# Remodelling a minibinder against a DUF3168 domain-containing protein

A tyrosine stood between aliphatic and acidic side chains on the strands of the target, a DUF3168 domain-containing protein from Comamonadaceae. An 86-residue minibinder met these strands mainly through its fourth helix, while its first helix lay against a neighbouring phenylalanine.

Target sequence: MNYFAVCDNISAILAARVTALRAVTAEQAATHKSAPSGATAVVCFAGEQVIEVISEDAYSAEQTYAVVLMCRGATASGRDDGALVYGIIRALSGSRPLPEERGFLAYSGCDSDFEDNARYYTLTFKIKRMQTIL

Starting binder: MKKKKKKKKEAFTAEEIKKINEKMIDLVNHGFDPTDMTKEEAIEYVLSSAGIDPDKIFNSDYNRDFASLVYRLLKFLYRLRQRRRR

Modelled complex:
């Protein structure tokens, strides 16, 4: 199982479909002295829950992936934030990050937080996968 | 000469980011409560636990921003863990 390959594929979908946003990788991070203009996001694996043991070597699980978005600026209205959050949901909800599997990402929630002149949004996406061990 | 290149390129590597993610999940699943300490203390604890020098946070604005995202993810994972206590 390669959870971080799913993260890489989600990042690629975001890079292609949400052009105001950079899904941050280590290579892109190494080239910047400061946060890039616009919003910054990190795609992370946030956990897995086994739904059902199918056999000795197979199970189904629900995996959770988080997109943690940080927005900088003094925009009191948050209009650009809302459009960006919605753009991420549109880009990922219903998408298939694993081309050989039928599972798709389902948007499951957004938590927001504000601290130190930055606005944070944690968007969660779930995908059901069937895994064969062995 | 070569020190200029290193100074500009002290961002967290892709491998370090992966270790931090795995460690955050492991720590929270074993009861780590990031709200029992300061934000800075929680971040330093995760980095040290992952074998990463916490002083790396101060090498660039990008590393500081990433550390803040780590803290947000820690709090999110902790809240998820609390809701799943059975």
């Amino acid at each position: 199982m390669n959870y971080f390959a799913v993260c890489d594929n989600i990042s690629a979908i975001l890079a292609a479909r949400v052009t105001a946003l950079r899904a941050v990788t280590a290579e892109q991070a190494a080239t910047h002295k400061s946060a890039p203009s616009g919003a910054t996001a990190v795609v992370c694996f946030a956990g897995e829950q086994v739904i059902e043991v199918i056999s000795e070597d197979a199970y189904s699980a629900e995996q959770t992936y988080a997109v943690v978005l940080m927005c900088r600026g003094a925009t009191a209205s948050g209009r650009d934030d809302g459009a960006l959050v919605y753009g991420i949901i549109r880009a990922l909800s219903g998408s298939r990050p694993l081309p050989e599997e039928r599972g798709f990402l389902a948007y499951s929630g957004c938590d927001s937080d504000f601290e130190d002149n930055a606005r944070y949004y944690t968007l969660t996406f779930k995908i059901k996968r069937m895994q064969t061990i062995l | 000469m070569k020190k200029k290149k290193k100074k500009k390129k002290e961002a967290f590597t892709a491998e370090e980011i992966k270790k931090i993610n795995e460690k955050m999940i492991d720590l929270v699943n074993h009861g780590f409560d990031p709200t029992d300490m300061t934000k800075e203390e929680a971040i330093e604890y995760v980095l040290s636990s992952a074998g990463i020098d916490p002083d790396k946070i101060f090498n660039s604005d990008y590393n500081r921003d990433f550390a803040s995202l780590v803290y947000r993810l820690l709090k999110f994972l902790y809240r998820l863990r609390q809701r799943r206590r059975r």

All structures and changes in binding came from computation, and none was measured. Each step made replacements in the binder and was compared with the template, the best design up to that point.

## 1. p.Ser68Trp+p.Leu69Trp

With p.Ser68Trp+p.Leu69Trp in helix 4, predicted affinity was essentially unchanged. Trp68 lay against target Tyr120, as serine had. Trp69 kept leucine's contacts with target Val42, Val68 and Tyr120 and also reached Thr40 and Met70. The extra bulk brought no net benefit, and the template stood.

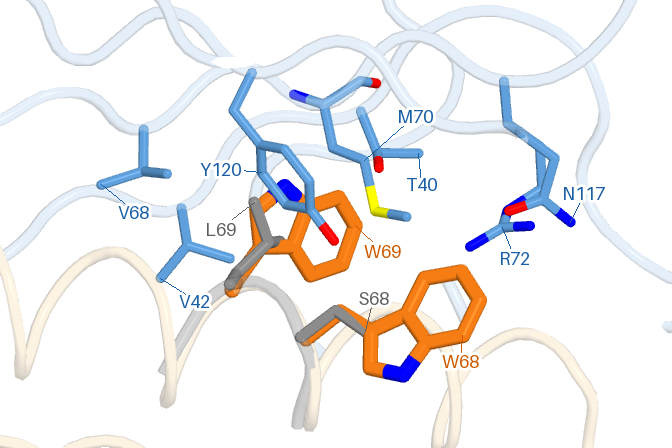
Replacements p.Ser68Trp+p.Leu69Trp near target Val42, Val68, Met70 and Tyr120, with old side chains gray, new ones orange and target residues blue. Here and below, any dashes link polar atoms that lie close in one sampled model; the text counts only contacts that most of the models share.

## 2. p.Arg72Lys+p.Leu73Gln

The pair p.Arg72Lys+p.Leu73Gln gave a poorer predicted binder and was discarded. In helix 4, binder Arg72 had formed salt bridges with target Asp113 and Glu115, and Leu73 had covered target Cys44. The variant could not be placed reliably. Lysine's more limited hydrogen bonding, or a polar amide against cysteine, might have been responsible.

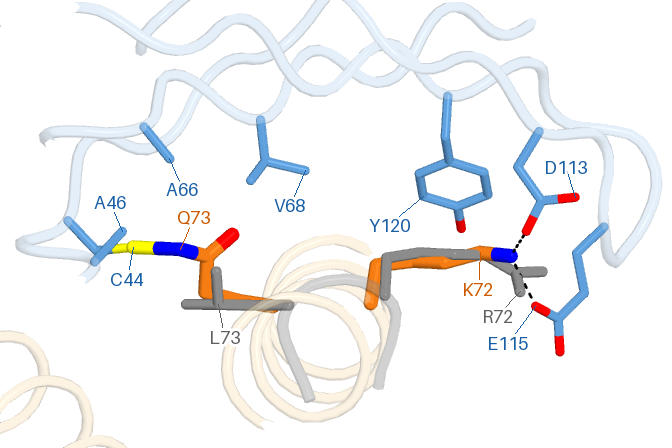
Replacements p.Arg72Lys+p.Leu73Gln near target Cys44, Asp113, Glu115 and Tyr120.

## 3. p.Leu69Ile

Predicted affinity rose with p.Leu69Ile, which entered the template. Isoleucine kept target Val42 and Val68 but exchanged Tyr120 for Met70. As leucine and isoleucine are isomers, the gain probably reflected a better-fitting shape on this hydrophobic patch.

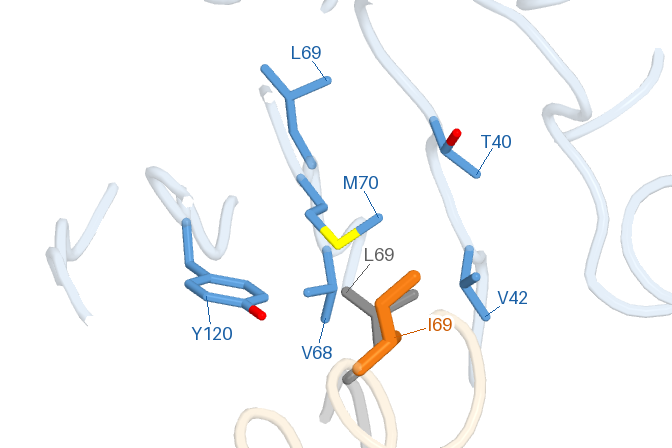
Replacement p.Leu69Ile near target Val42, Val68, Met70 and Tyr120.

## 4. p.Thr13Val

The modelled interface improved with p.Thr13Val, and the replacement was retained. In the loop before helix 1, threonine had made no lasting contact, and valine only grazed target Ala26. A methyl group may suit that nonpolar neighbour better than a hydroxyl, but so faint a contact explained little.

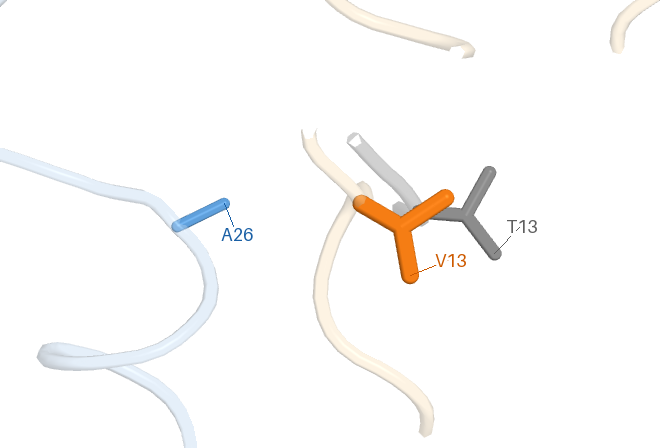
Replacement p.Thr13Val beside target Ala26.

## 5. p.Tyr62Pro+p.Arg84Glu

Combining p.Tyr62Pro+p.Arg84Glu was expected to reduce affinity, so neither was kept. Loop residue Tyr62 had rested on target Ala26 and Ala29, whereas proline merely brushed Ala29, Ala30 and His32 to Ser34. In helix 4, Glu84 hydrogen-bonded to target Gln49, against which arginine had lain. Either a stiffer loop or the charge reversal could have been costly.

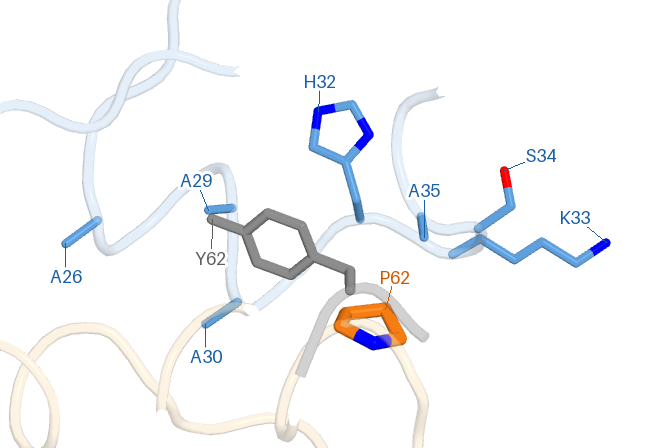
Replacement p.Tyr62Pro near target Ala26, Ala29, Ala30 and His32.

## 6. p.Lys18Phe+p.Asn21Phe+p.Arg72Trp

Predicted affinity fell sharply with p.Lys18Phe+p.Asn21Phe+p.Arg72Trp, and the template was kept. In helix 1, Lys18 had paired with target Asp8 and Asn21 had hydrogen-bonded to the backbone of target Phe45, while binder Arg72 had engaged Asp113 and Glu115. No dependable pose emerged. The aromatic rings plausibly sacrificed these polar contacts and crowded the interface.

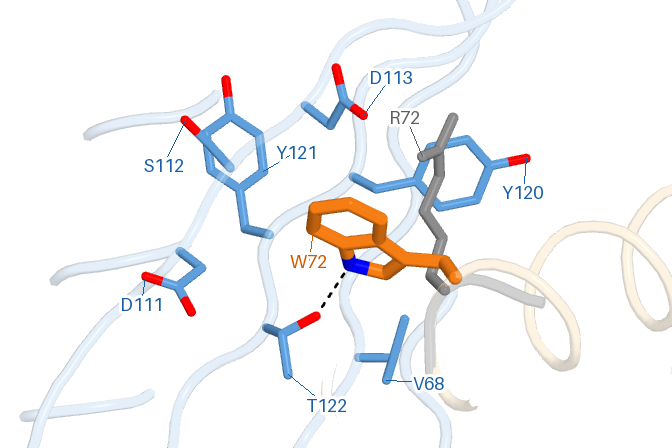
Replacement p.Arg72Trp near target Asp111, Asp113 and Tyr120.

## 7. p.Lys18Arg+p.Leu77Ile

The conservative pair p.Lys18Arg+p.Leu77Ile increased predicted affinity and was carried forward. Arg18 preserved the contact with target Phe4 and the salt bridge to Asp8, and Ile77 in helix 4 stayed on target Ala46. Binder Phe76 newly reached target Ala46, Thr64 and Ala66, suggesting that the helix had settled differently, though neither replacement could be credited alone.

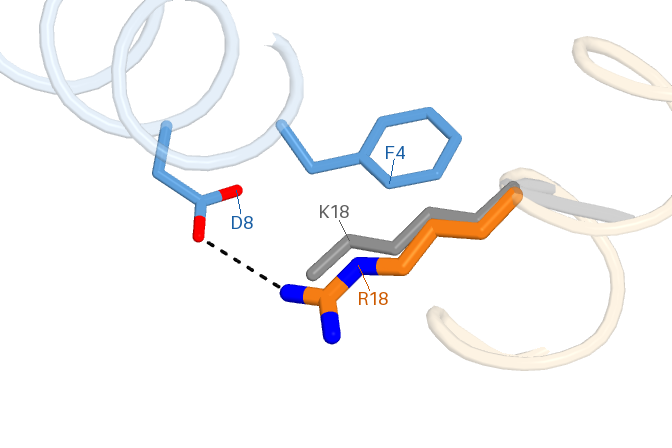
Replacement p.Lys18Arg near target Phe4 and Asp8.

## 8. p.Glu22Leu+p.Arg72Gln+p.Phe76Thr

The triple replacement p.Glu22Leu+p.Arg72Gln+p.Phe76Thr yielded a better predicted binder, which became the template. In helix 1, Leu22 added target Phe45 to glutamate's contact with Phe4, bringing a nonpolar side chain to an aromatic patch. Gln72 made hydrogen bonds to target Asp113 and Glu115 in place of salt bridges. Thr76 gave up much of phenylalanine's packing but hydrogen-bonded to target Asp111, and binder Arg18 gained a salt bridge to target Glu27. The contributions were inseparable, but position 72 evidently did not require a charge in this setting.

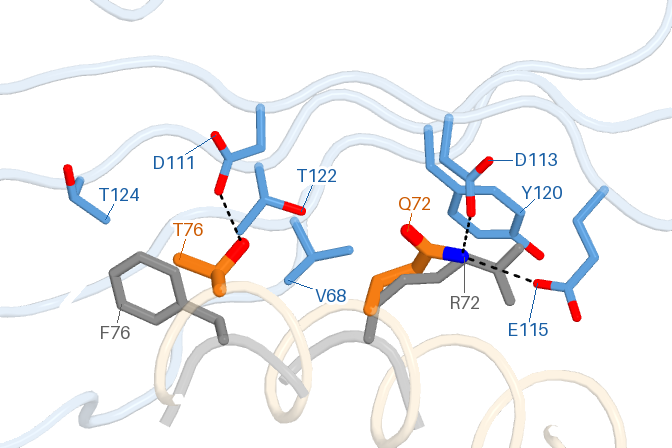
Replacements p.Arg72Gln+p.Phe76Thr near target Asp111, Asp113, Glu115 and Thr122.

## 9. p.Asn29Glu

Predicted affinity held level with p.Asn29Glu, which was not adopted. Neither side chain at this helix 1 position made persistent contact with the target, so the added charge presumably had little to act on.

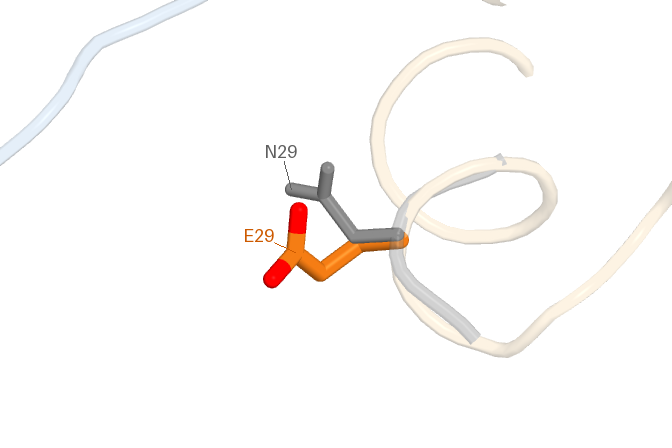
Replacement p.Asn29Glu, with no target residue close enough to be drawn.

## 10. p.Asn21Ser

With p.Asn21Ser, the modelled interface deteriorated, and asparagine stayed. It had nestled against target Phe4 and Phe45 and hydrogen-bonded to the Phe45 backbone. Serine only skimmed Phe45 and was probably too short to supply either the packing or the bond.

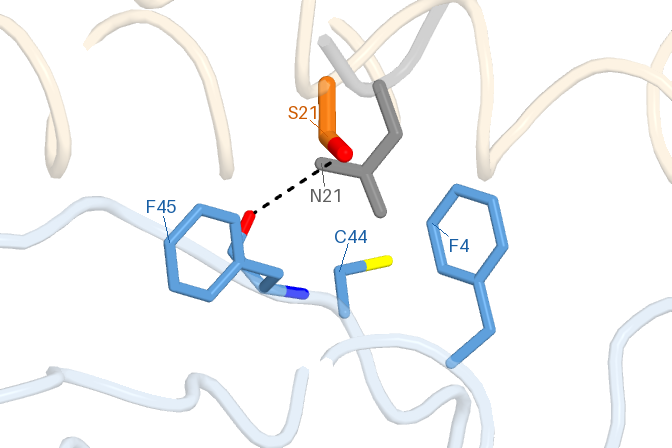
Replacement p.Asn21Ser near target Phe4, Cys44 and Phe45.

## 11. p.Ile17Leu+p.Leu22Val+p.Ser68Ile

Introducing p.Ile17Leu+p.Leu22Val+p.Ser68Ile decreased predicted affinity, leaving the template unchanged. In helix 1, Leu17 kept target Ala26 but lost Glu27 and Ala30, and the shorter Val22 no longer reached target Phe45. Ile68 pressed on target Glu115 and Tyr120, while the hydrogen bonds from binder Gln72 to Glu115 and Thr76 to Asp111 disappeared. Losses along both helices may have contributed.

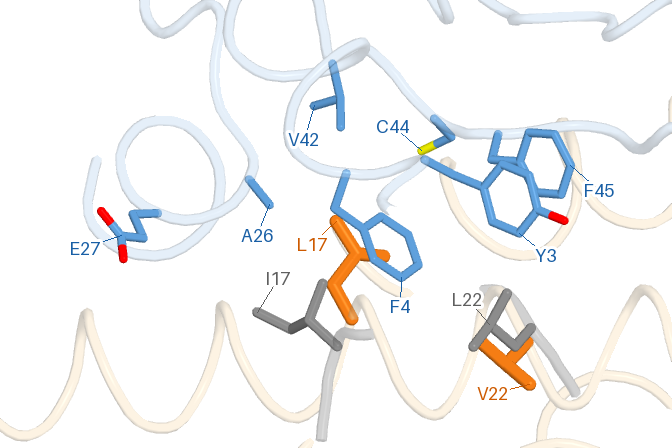
Replacements p.Ile17Leu+p.Leu22Val near target Phe4, Ala26, Glu27 and Phe45.

## 12. p.Asn21Leu+p.Tyr62Gln+p.Phe66Trp+p.Arg84Ser

Predicted affinity fell with p.Asn21Leu+p.Tyr62Gln+p.Phe66Trp+p.Arg84Ser, and the set was dropped. Leu21 left target Phe4 and Phe45 for Ala26, forfeiting the backbone hydrogen bond, and Ser84 lost target Gln49. Gln62 moved from target His32 and Lys33 to bond with the Thr31 backbone, while Trp66 in helix 4 covered target Ala29 as well as Ala30. These gains apparently failed to offset the losses.

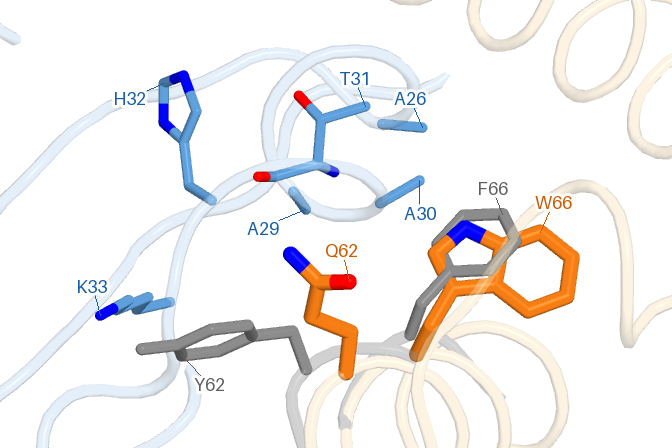
Replacements p.Tyr62Gln+p.Phe66Trp near target Ala29, Ala30, Thr31 and His32.

## 13. p.Ser68Gly

The replacement p.Ser68Gly made no appreciable difference to predicted affinity and was set aside. Serine had only lightly touched target Asp116 and Tyr120, and glycine still grazed Tyr120. The side chain seemed to contribute little.

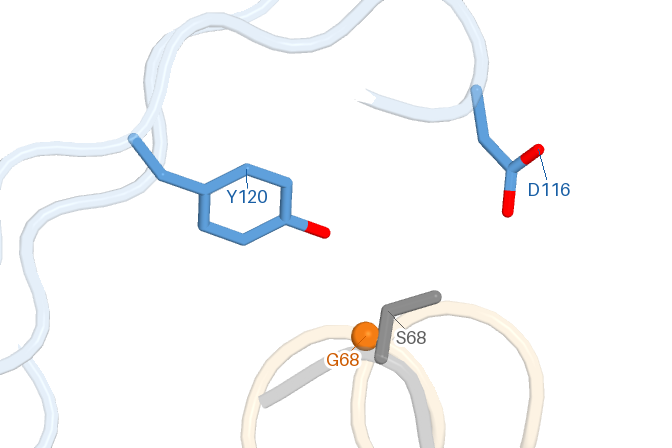
Replacement p.Ser68Gly near target Asp116 and Tyr120.

## 14. p.Ile17Val+p.Asn21Gln+p.Ser60Asn+p.Arg86Gln

Together, p.Ile17Val+p.Asn21Gln+p.Ser60Asn+p.Arg86Gln were expected to enhance affinity, and they joined the template. Val17 kept target Ala26 and Glu27, while binder Phe12 took over contact with Ala30. Gln21 preserved the packing on target Phe4 and the bond to the Phe45 backbone. Loop residue 60, previously unengaged, now hydrogen-bonded to the backbone of target Ala30, and terminal residue 86 remained free. The new bond was a possible cause, but was not tested alone.

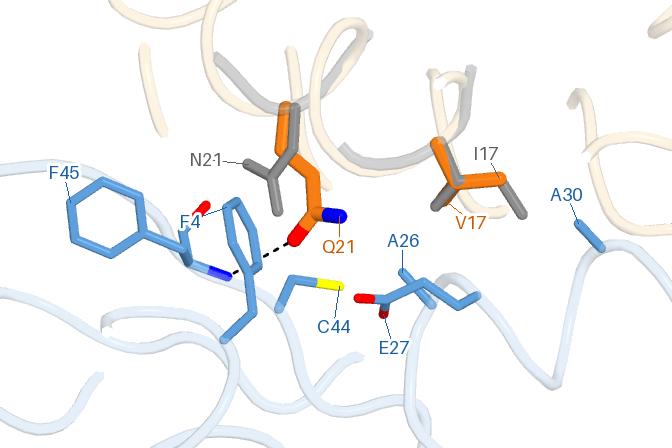
Replacements p.Ile17Val+p.Asn21Gln near target Phe4, Ala26, Glu27 and Phe45.

## 15. p.Arg64Lys

After p.Arg64Lys, predicted affinity was much the same, and arginine was retained. Both residues carried a positive charge and merely brushed target Ser34 from the loop before helix 4, consistent with a peripheral role.

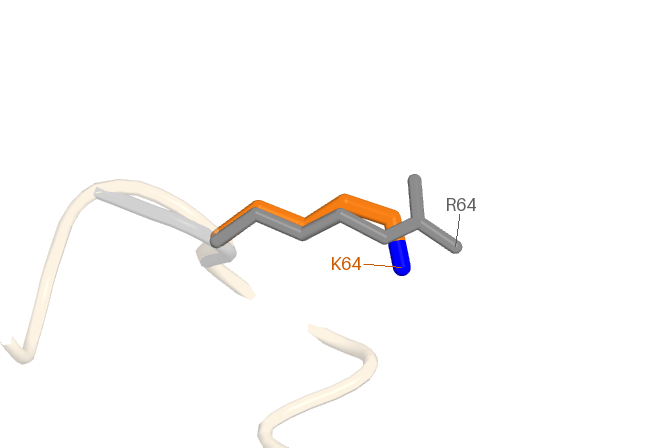
Replacement p.Arg64Lys, with no target residue near enough to appear.

## 16. p.Tyr62Asp

The variant p.Tyr62Asp was a comparable predicted binder and did not displace the template. Tyr62 had lain on target Thr31, its backbone bonded to that of Ser34, whereas aspartate only skimmed His32 to Ser34. Binder Asn60 and Asn63 lost their bonds to the target backbone, and Arg64 gained contact with target Asp116. The contacts did not explain why these losses cost so little.

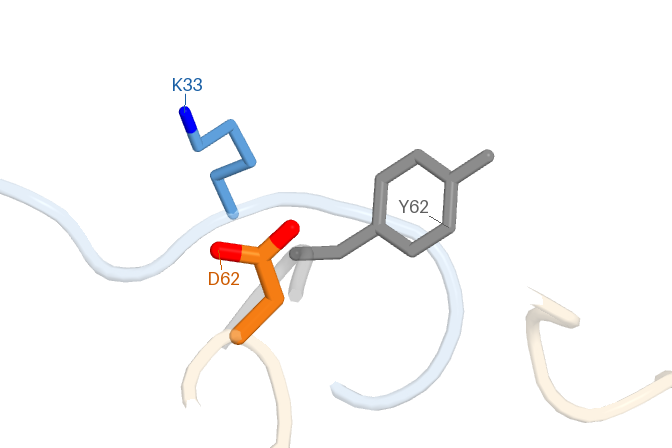
Replacement p.Tyr62Asp near target Lys33, with the old binder laid onto the new pose.

## The resulting design and the preferences of the site

The best design arose in step 14 and accumulated the replacements of steps 3, 4, 7, 8 and 14. It was a far better predicted binder than the starting design, with a confidently modelled interface.

Final binder: MKKKKKKKKEAFVAEEVRKIQLKMIDLVNHGFDPTDMTKEEAIEYVLSSAGIDPDKIFNNDYNRDFASIVYQLLKTIYRLRQRRRQ

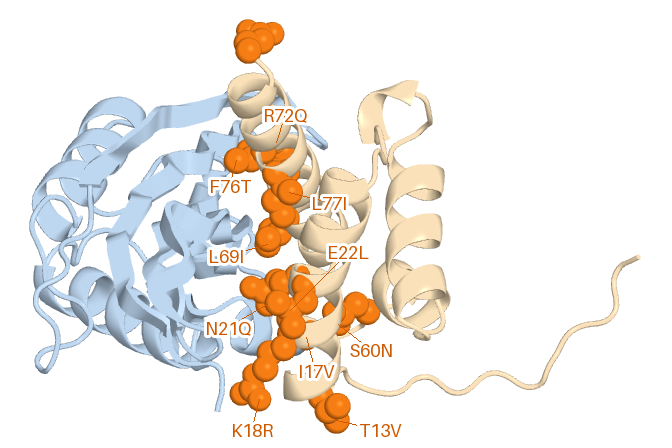
The final complex, with the target pale blue, the binder pale orange and side chains that differ from the start as orange spheres.

On helix 1, the predictions favored an amide at binder position 21, able to reach the backbone of target Phe45, with Leu22 and Ile25 on the surrounding nonpolar surface. Val17 and Arg18 engaged target Ala26 and Glu27, and the nearby loop position 13 preferred valine to threonine.

On helix 4, they favored aliphatic residues over the hydrophobic strands: Ile69 on target Val42 and Val68, Leu73 on Cys44, and Ile77 on Ala46. Target Asp111, Asp113 and Glu115 were met by hydrogen-bond donors at binder positions 72 and 76 and positive charges at 75 and 79. Binder Asp65 paired with target Arg72, and binder Arg84 bonded to Gln49. Several of these residues were never varied, or only in combination.

Individual replacements at binder positions 29, 62, 64 and 68 changed little. The predictions argued most directly against shortening residue 21 to serine and, less specifically, against combinations that put hydrophobic side chains at 21 or aromatic rings in place of polar contacts.